# Changing an antibody against a Vitis ACB domain, residue by residue

The target, an ACB domain-containing protein from Vitis: MVEYLEGEVKVKIGIAILNHRYSIEMGLKEEFEEYAEKAKTLPENTTNENKLILYGLYKQATVGNVNTSRPGMFNMRDRAKWDAWKAVEGKSTEEAMNDYITKVKQLLEEAAAAAA

The starting antibody Fv: VH: EVKLHQSGAELVNPGASVKISCKAPGYTFTDYSIEWVKQRPGHGLEWIGEIDAEIGLTNYNEKFKDKATFTADTSSNTAYMQLSSLTSDDSAVYYCAKPYRYYWGQGTTVTVSS VL: DIELTQSPSSMYASLGERVTITCKASQDTGGNLNWFQQKPGKSPKTLIYHATKLKDGVPSRFSGSGSGQDYSLIISSLEFEDMGIYYCLQDYKDKLTFGGGTKLELK

Antibody residues carry H: or L: for the heavy or light chain, and target residues have no prefix. Numbering runs sequentially along each chain. All structures and binding outcomes here are computed predictions, not measurements.

The site spans two stretches of helix and loop, Glu44 to Tyr55 and Phe74 to Lys81. At the start, CDR-H2 supplies most of the contacts: its acidic residues pair with Arg77 and Lys81, while H:Ile55 and H:Leu57 rest against Tyr55 and Leu52, respectively. CDR-L3 reaches Phe74 and Arg77.

## H:E50W

Q: Which binds more strongly, the H:E50W mutant or the starting design?

A: The mutant is predicted to, and it becomes the best design so far. In CDR-H2, H:Glu50 forms a salt bridge with Arg77, whereas tryptophan packs against that arginine. Arg77 gains a salt bridge to H:Glu35, plus a hydrogen bond and packing with H:Ser33. Some packing elsewhere is lost, including L:Tyr92 against Phe74, but giving arginine both an aromatic surface and another acidic partner seems to outweigh that.

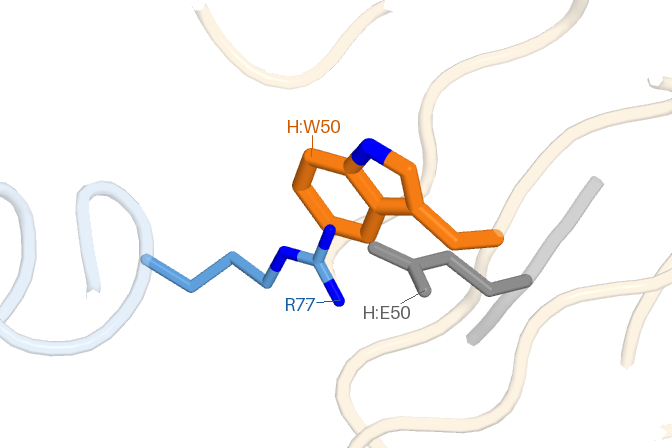
H:E50W beside Arg77, with the old side chain gray, the new one orange and the target blue. Throughout, dashed lines are the polar contacts of just the one model drawn; the discussion ignores those that don't recur across predictions.

## L:H50Q

Q: Does L:H50Q make the complex less stable?

A: No, predicted stability is about the same, and the change is not kept. In the best design so far, L:His50 of CDR-L2 lies against Phe74. Glutamine makes no lasting target contact, which suggests that this packing is dispensable.

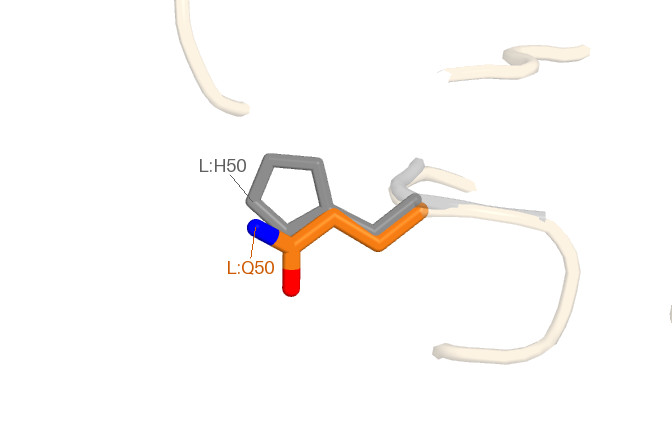
L:H50Q, with the old binder laid onto the new pose and no target residue near enough to draw.

## H:I55Y

Q: Suppose we introduce H:I55Y. What happens to binding?

A: Predicted binding falls sharply, so isoleucine stays. H:Ile55 touches the target's Tyr55 and Lys81, while the mutant cannot be placed on the target with confidence. The larger, rigid ring may not fit between them.

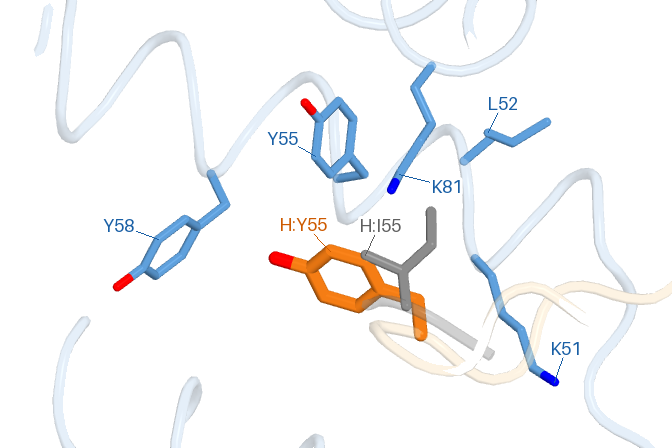
H:I55Y among target residues including Leu52, Tyr55 and Lys81.

## H:I55R

Q: How does H:I55R alter the interaction?

A: The modelled interaction is greatly diminished, and isoleucine stays again. There is no reliable pose to inspect, but arginine would bring positive charge close to Lys81. Together with the tyrosine result, this suggests that the position suits a compact, nonpolar side chain.

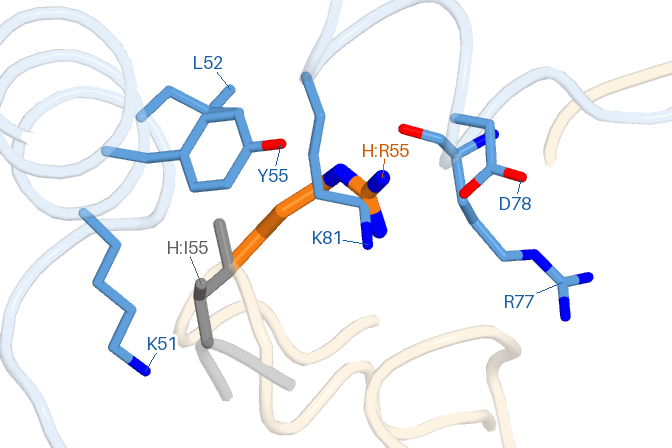
H:I55R laid onto the earlier design's pose, near Lys51, Tyr55 and Lys81.

## L:D94L

Q: Which binds more strongly, L:D94L or the best design so far?

A: The best design so far has the stronger predicted binding and is retained. L:Asp94 in CDR-L3 touches Met76 and Arg77 and forms a salt bridge with the latter. Leucine preserves the packing but cannot pair with a charge, and the hydrogen bond from H:Ser33 to Arg77 also disappears. Packing alone appears insufficient here.

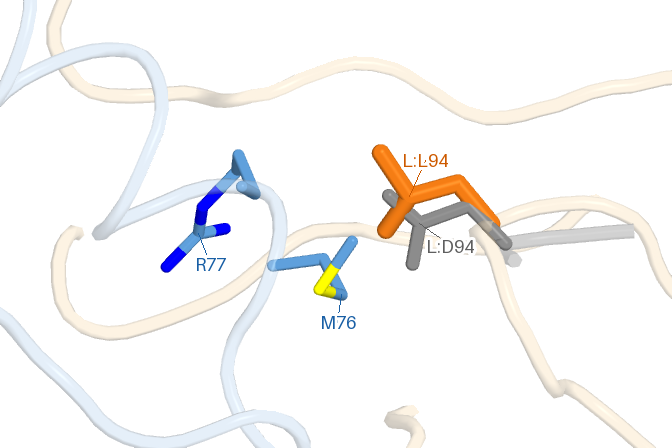
L:D94L next to Met76 and Arg77.

## L:H50Y

Q: Does L:H50Y destabilize the association?

A: Yes, the association is predicted to be less stable, so histidine remains. Tyrosine gives up the contact with Phe74 and finds no steady replacement. Glutamine loses the same contact without an evident cost, so the contacts do not explain this result.

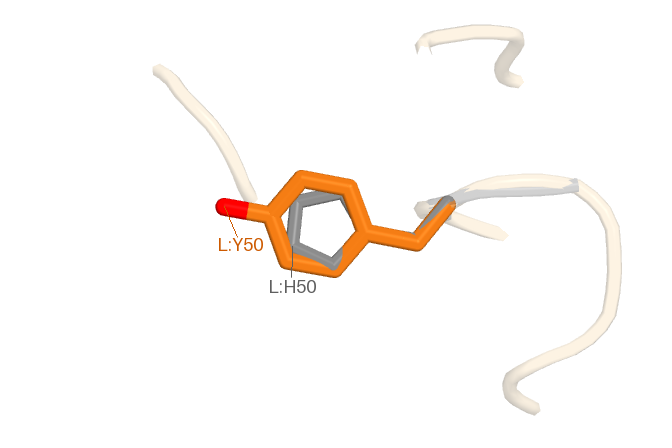
L:H50Y, with the old binder overlaid on the new pose and no target residue within drawing range.

## H:E35Q

Q: What happens to binding if we make H:E35Q?

A: Binding is expected to decrease, and the change is dropped. Glutamine resembles glutamate in shape but is neutral, so this CDR-H1 position loses its salt bridge to Arg77. H:Ser33 lets go of the arginine too. Arg77 picks up a hydrogen bond to the H:Asp31 backbone, along with packing and a salt bridge to H:Asp52, but these apparently fail to compensate.

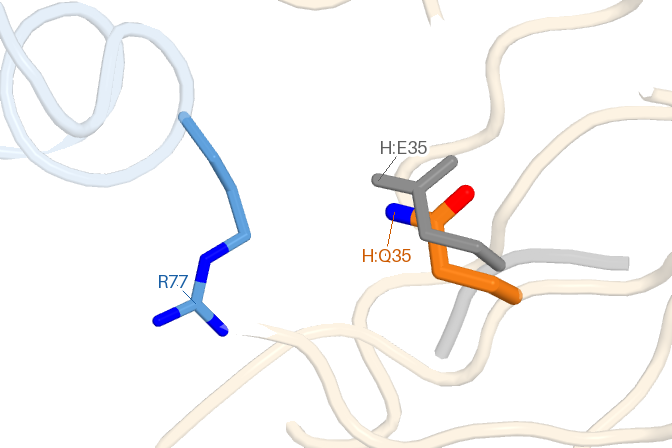
H:E35Q shown with Arg77.

## H:T58Y

Q: What does H:T58Y do to the interaction?

A: It enhances the predicted interaction, and joins H:E50W in the best design so far. H:Thr58 in CDR-H2 uses its backbone to hydrogen bond with Asn48. Tyrosine keeps that bond, and also lies against Asn45 and hydrogen bonds to its backbone. Next door, H:Leu57 regains packing with Lys81. The benefit plausibly comes from a longer side chain reaching a target loop that threonine leaves unused.

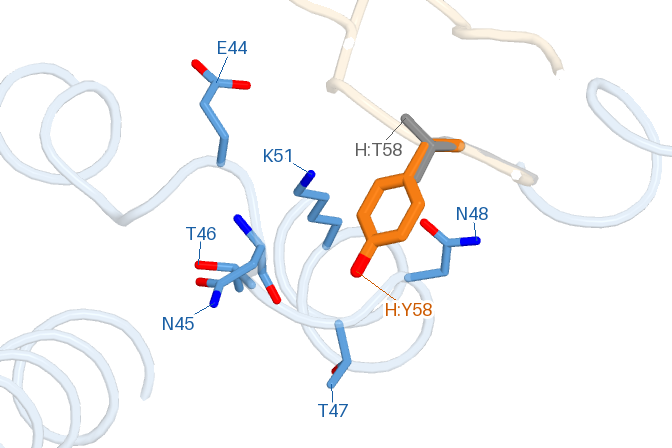
H:T58Y beside the stretch from Glu44 to Asn48, with Lys51.

## L:K93S

Q: Between L:K93S and the best design so far, which binds more strongly?

A: The best design so far, by a wide predicted margin, so lysine is kept. Neither lysine nor serine at this CDR-L3 position holds a steady target contact. Elsewhere, Arg77 loses its packing with H:Pro99 and its hydrogen bond to H:Tyr100, while new packing appears at Lys51 and Met73. The effect may be indirect, perhaps through the loop that carries L:Asp94.

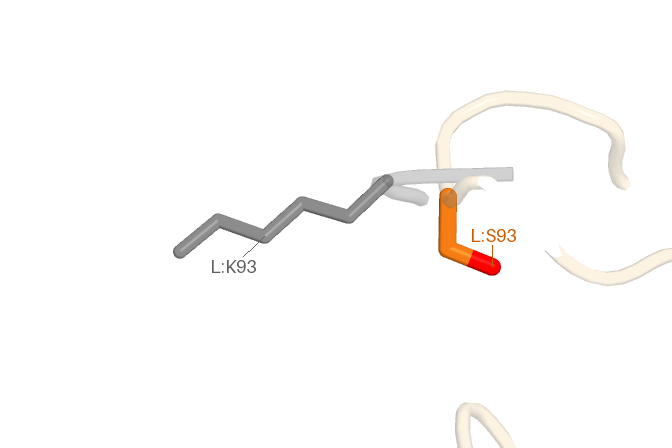
L:K93S, with no target residue close enough to show.

## L:N32R

Q: Is the complex less stable with L:N32R?

A: Yes, it is predicted to be much less stable, and asparagine stays. L:Asn32 in CDR-L1 sits against Phe74, whereas the mutant has no trustworthy placement. A long, charged side chain may be hard to accommodate beside that hydrophobic ring.

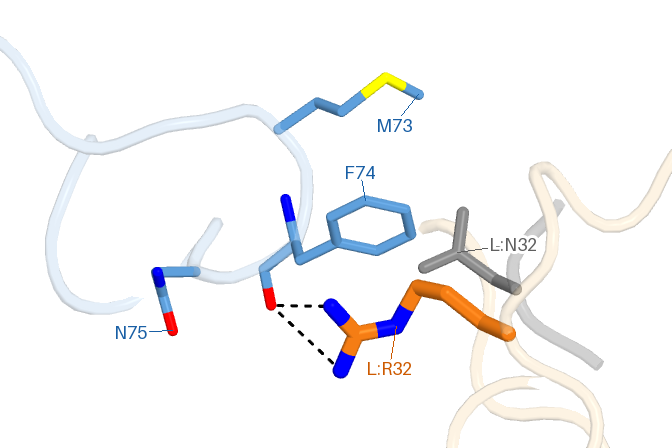
L:N32R near Met73, Phe74 and Asn75.

## L:D94Y

Q: Say we introduce L:D94Y. How does binding respond?

A: Computed binding decreases, so aspartate remains. Tyrosine touches Met76 as well as Arg77, but the salt bridge is gone, as is the contact between H:Pro99 and Arg77. With both leucine and tyrosine falling short, negative charge looks like the useful feature here.

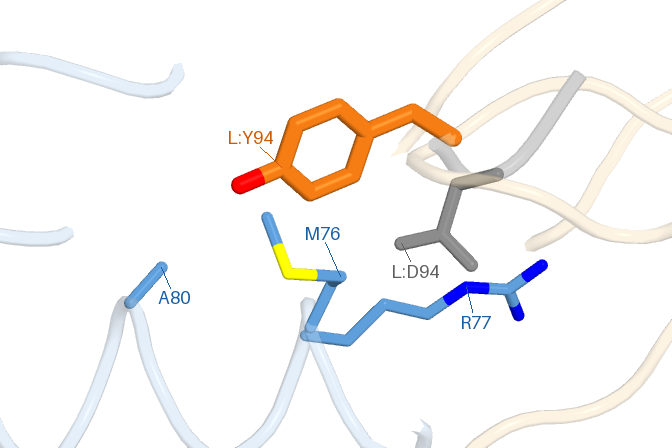
L:D94Y alongside Met76, Arg77 and Ala80.

## L:T52N

Q: How does L:T52N affect the interaction?

A: It leaves the predicted interaction essentially unaltered and is not carried forward. Neither threonine nor asparagine at this CDR-L2 position engages the target consistently. A close approach between two negative charges, H:Asp52 and the target's Asp78, disappears without any clear benefit.

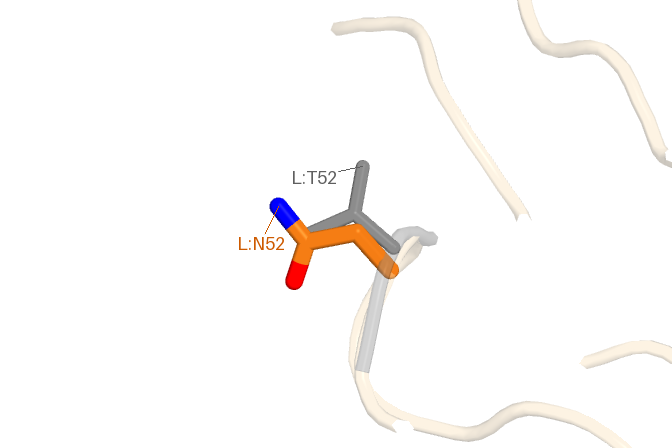
L:T52N, with no target residue near enough to appear.

## H:P99I

Q: Which holds the target more strongly, H:P99I or the best design so far?

A: The prediction favors the best design so far, which keeps its proline. H:Pro99 in CDR-H3 rests against Arg77, while isoleucine makes no persistent contact. H:Tyr100 trades its hydrogen bond to Arg77 for packing, and L:Asp94 loses its own packing there. Proline's constrained backbone may help shape the loop around the arginine.

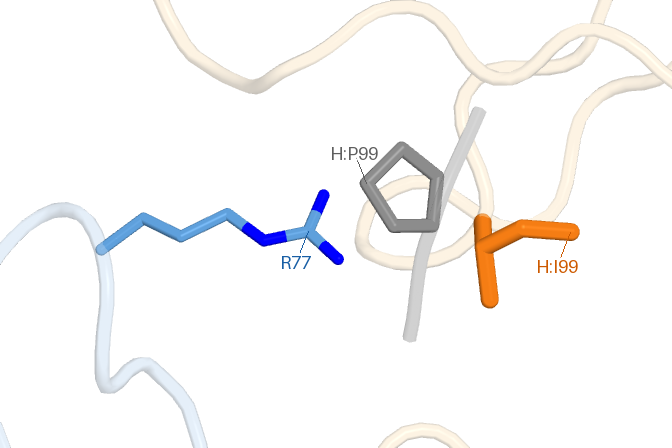
H:P99I beside Arg77.

## H:L57F

Q: Does H:L57F make the association less stable?

A: Yes, modelled stability drops steeply, and leucine is retained. H:Leu57 nestles against Asn48, Leu52 and Lys81. Phenylalanine touches all three and adds Lys51 and Arg77, but H:Ile55 loses Lys81, and H:Tyr58 loses both its contacts with Asn45. The larger ring seems to gain its contacts at its neighbors' expense.

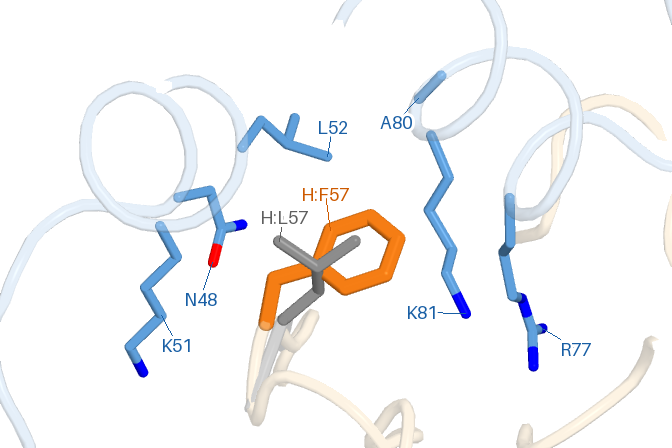
H:L57F among Asn48, Lys51, Leu52, Arg77 and Lys81.

## H:L57V

Q: If we introduce H:L57V, what happens to binding?

A: Predicted binding decreases greatly, so leucine stays. The mutant's position on the target is too uncertain to read contacts from. Valine is shorter and branches nearer the backbone, so it may fail to span Asn48, Leu52 and Lys81. Taken with phenylalanine, this points to a need for leucine's size and shape.

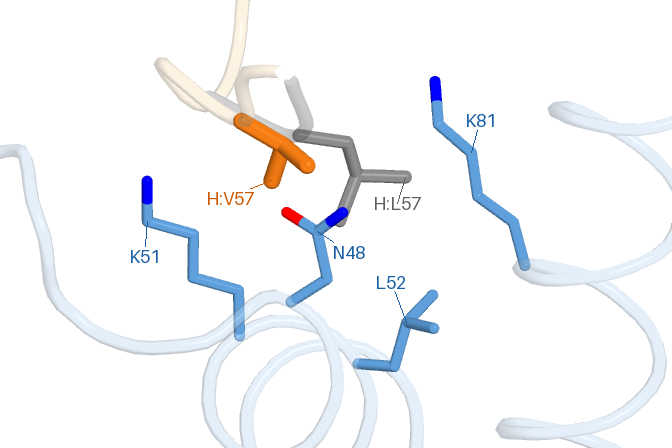
H:L57V laid onto the earlier design's pose, with Asn48, Lys51, Leu52 and Lys81.

## The final design

The best design overall carries H:E50W and H:T58Y. Its predicted binding is far better than that of the starting antibody, and its interface is modelled with moderate confidence.

Its sequence: VH: EVKLHQSGAELVNPGASVKISCKAPGYTFTDYSIEWVKQRPGHGLEWIGWIDAEIGLYNYNEKFKDKATFTADTSSNTAYMQLSSLTSDDSAVYYCAKPYRYYWGQGTTVTVSS VL: DIELTQSPSSMYASLGERVTITCKASQDTGGNLNWFQQKPGKSPKTLIYHATKLKDGVPSRFSGSGSGQDYSLIISSLEFEDMGIYYCLQDYKDKLTFGGGTKLELK

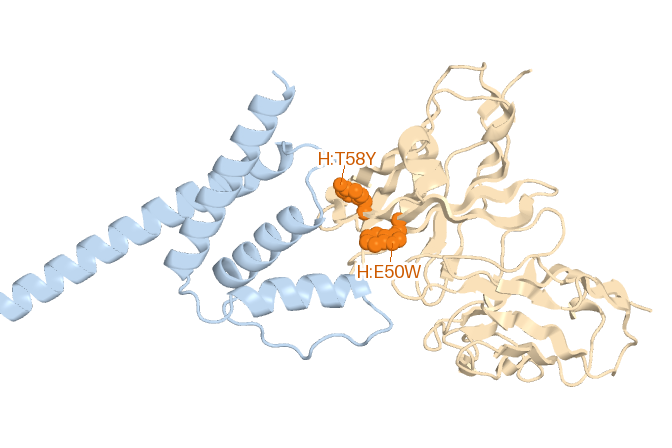
The final complex, with the target pale blue, the binder pale orange and the side chains that differ from the start as orange spheres.

## What this target wants from a binder

The predictions favor surrounding Arg77 with both charge and packing: acids at H:35 and L:94, tryptophan at H:50 and proline at H:99, with H:Ser33 and H:Tyr100 supplying hydrogen bonds. Where the acid sits appears to matter, since replacing it helps at H:50 but hurts at the other two positions.

Around Leu52, Tyr55 and Lys81, they favor closely fitted aliphatic side chains, isoleucine at H:55 and leucine at H:57, while H:Asp52 and H:Glu54 pair with the lysine. At H:58, they favor a tyrosine that reaches the Asn45 loop.

They argue against bulky or positive replacements at H:55, a larger or smaller side chain at H:57, arginine at L:32 and tyrosine at L:50. They also favor keeping L:Lys93, a reminder that a residue without a steady target contact is not necessarily free to change.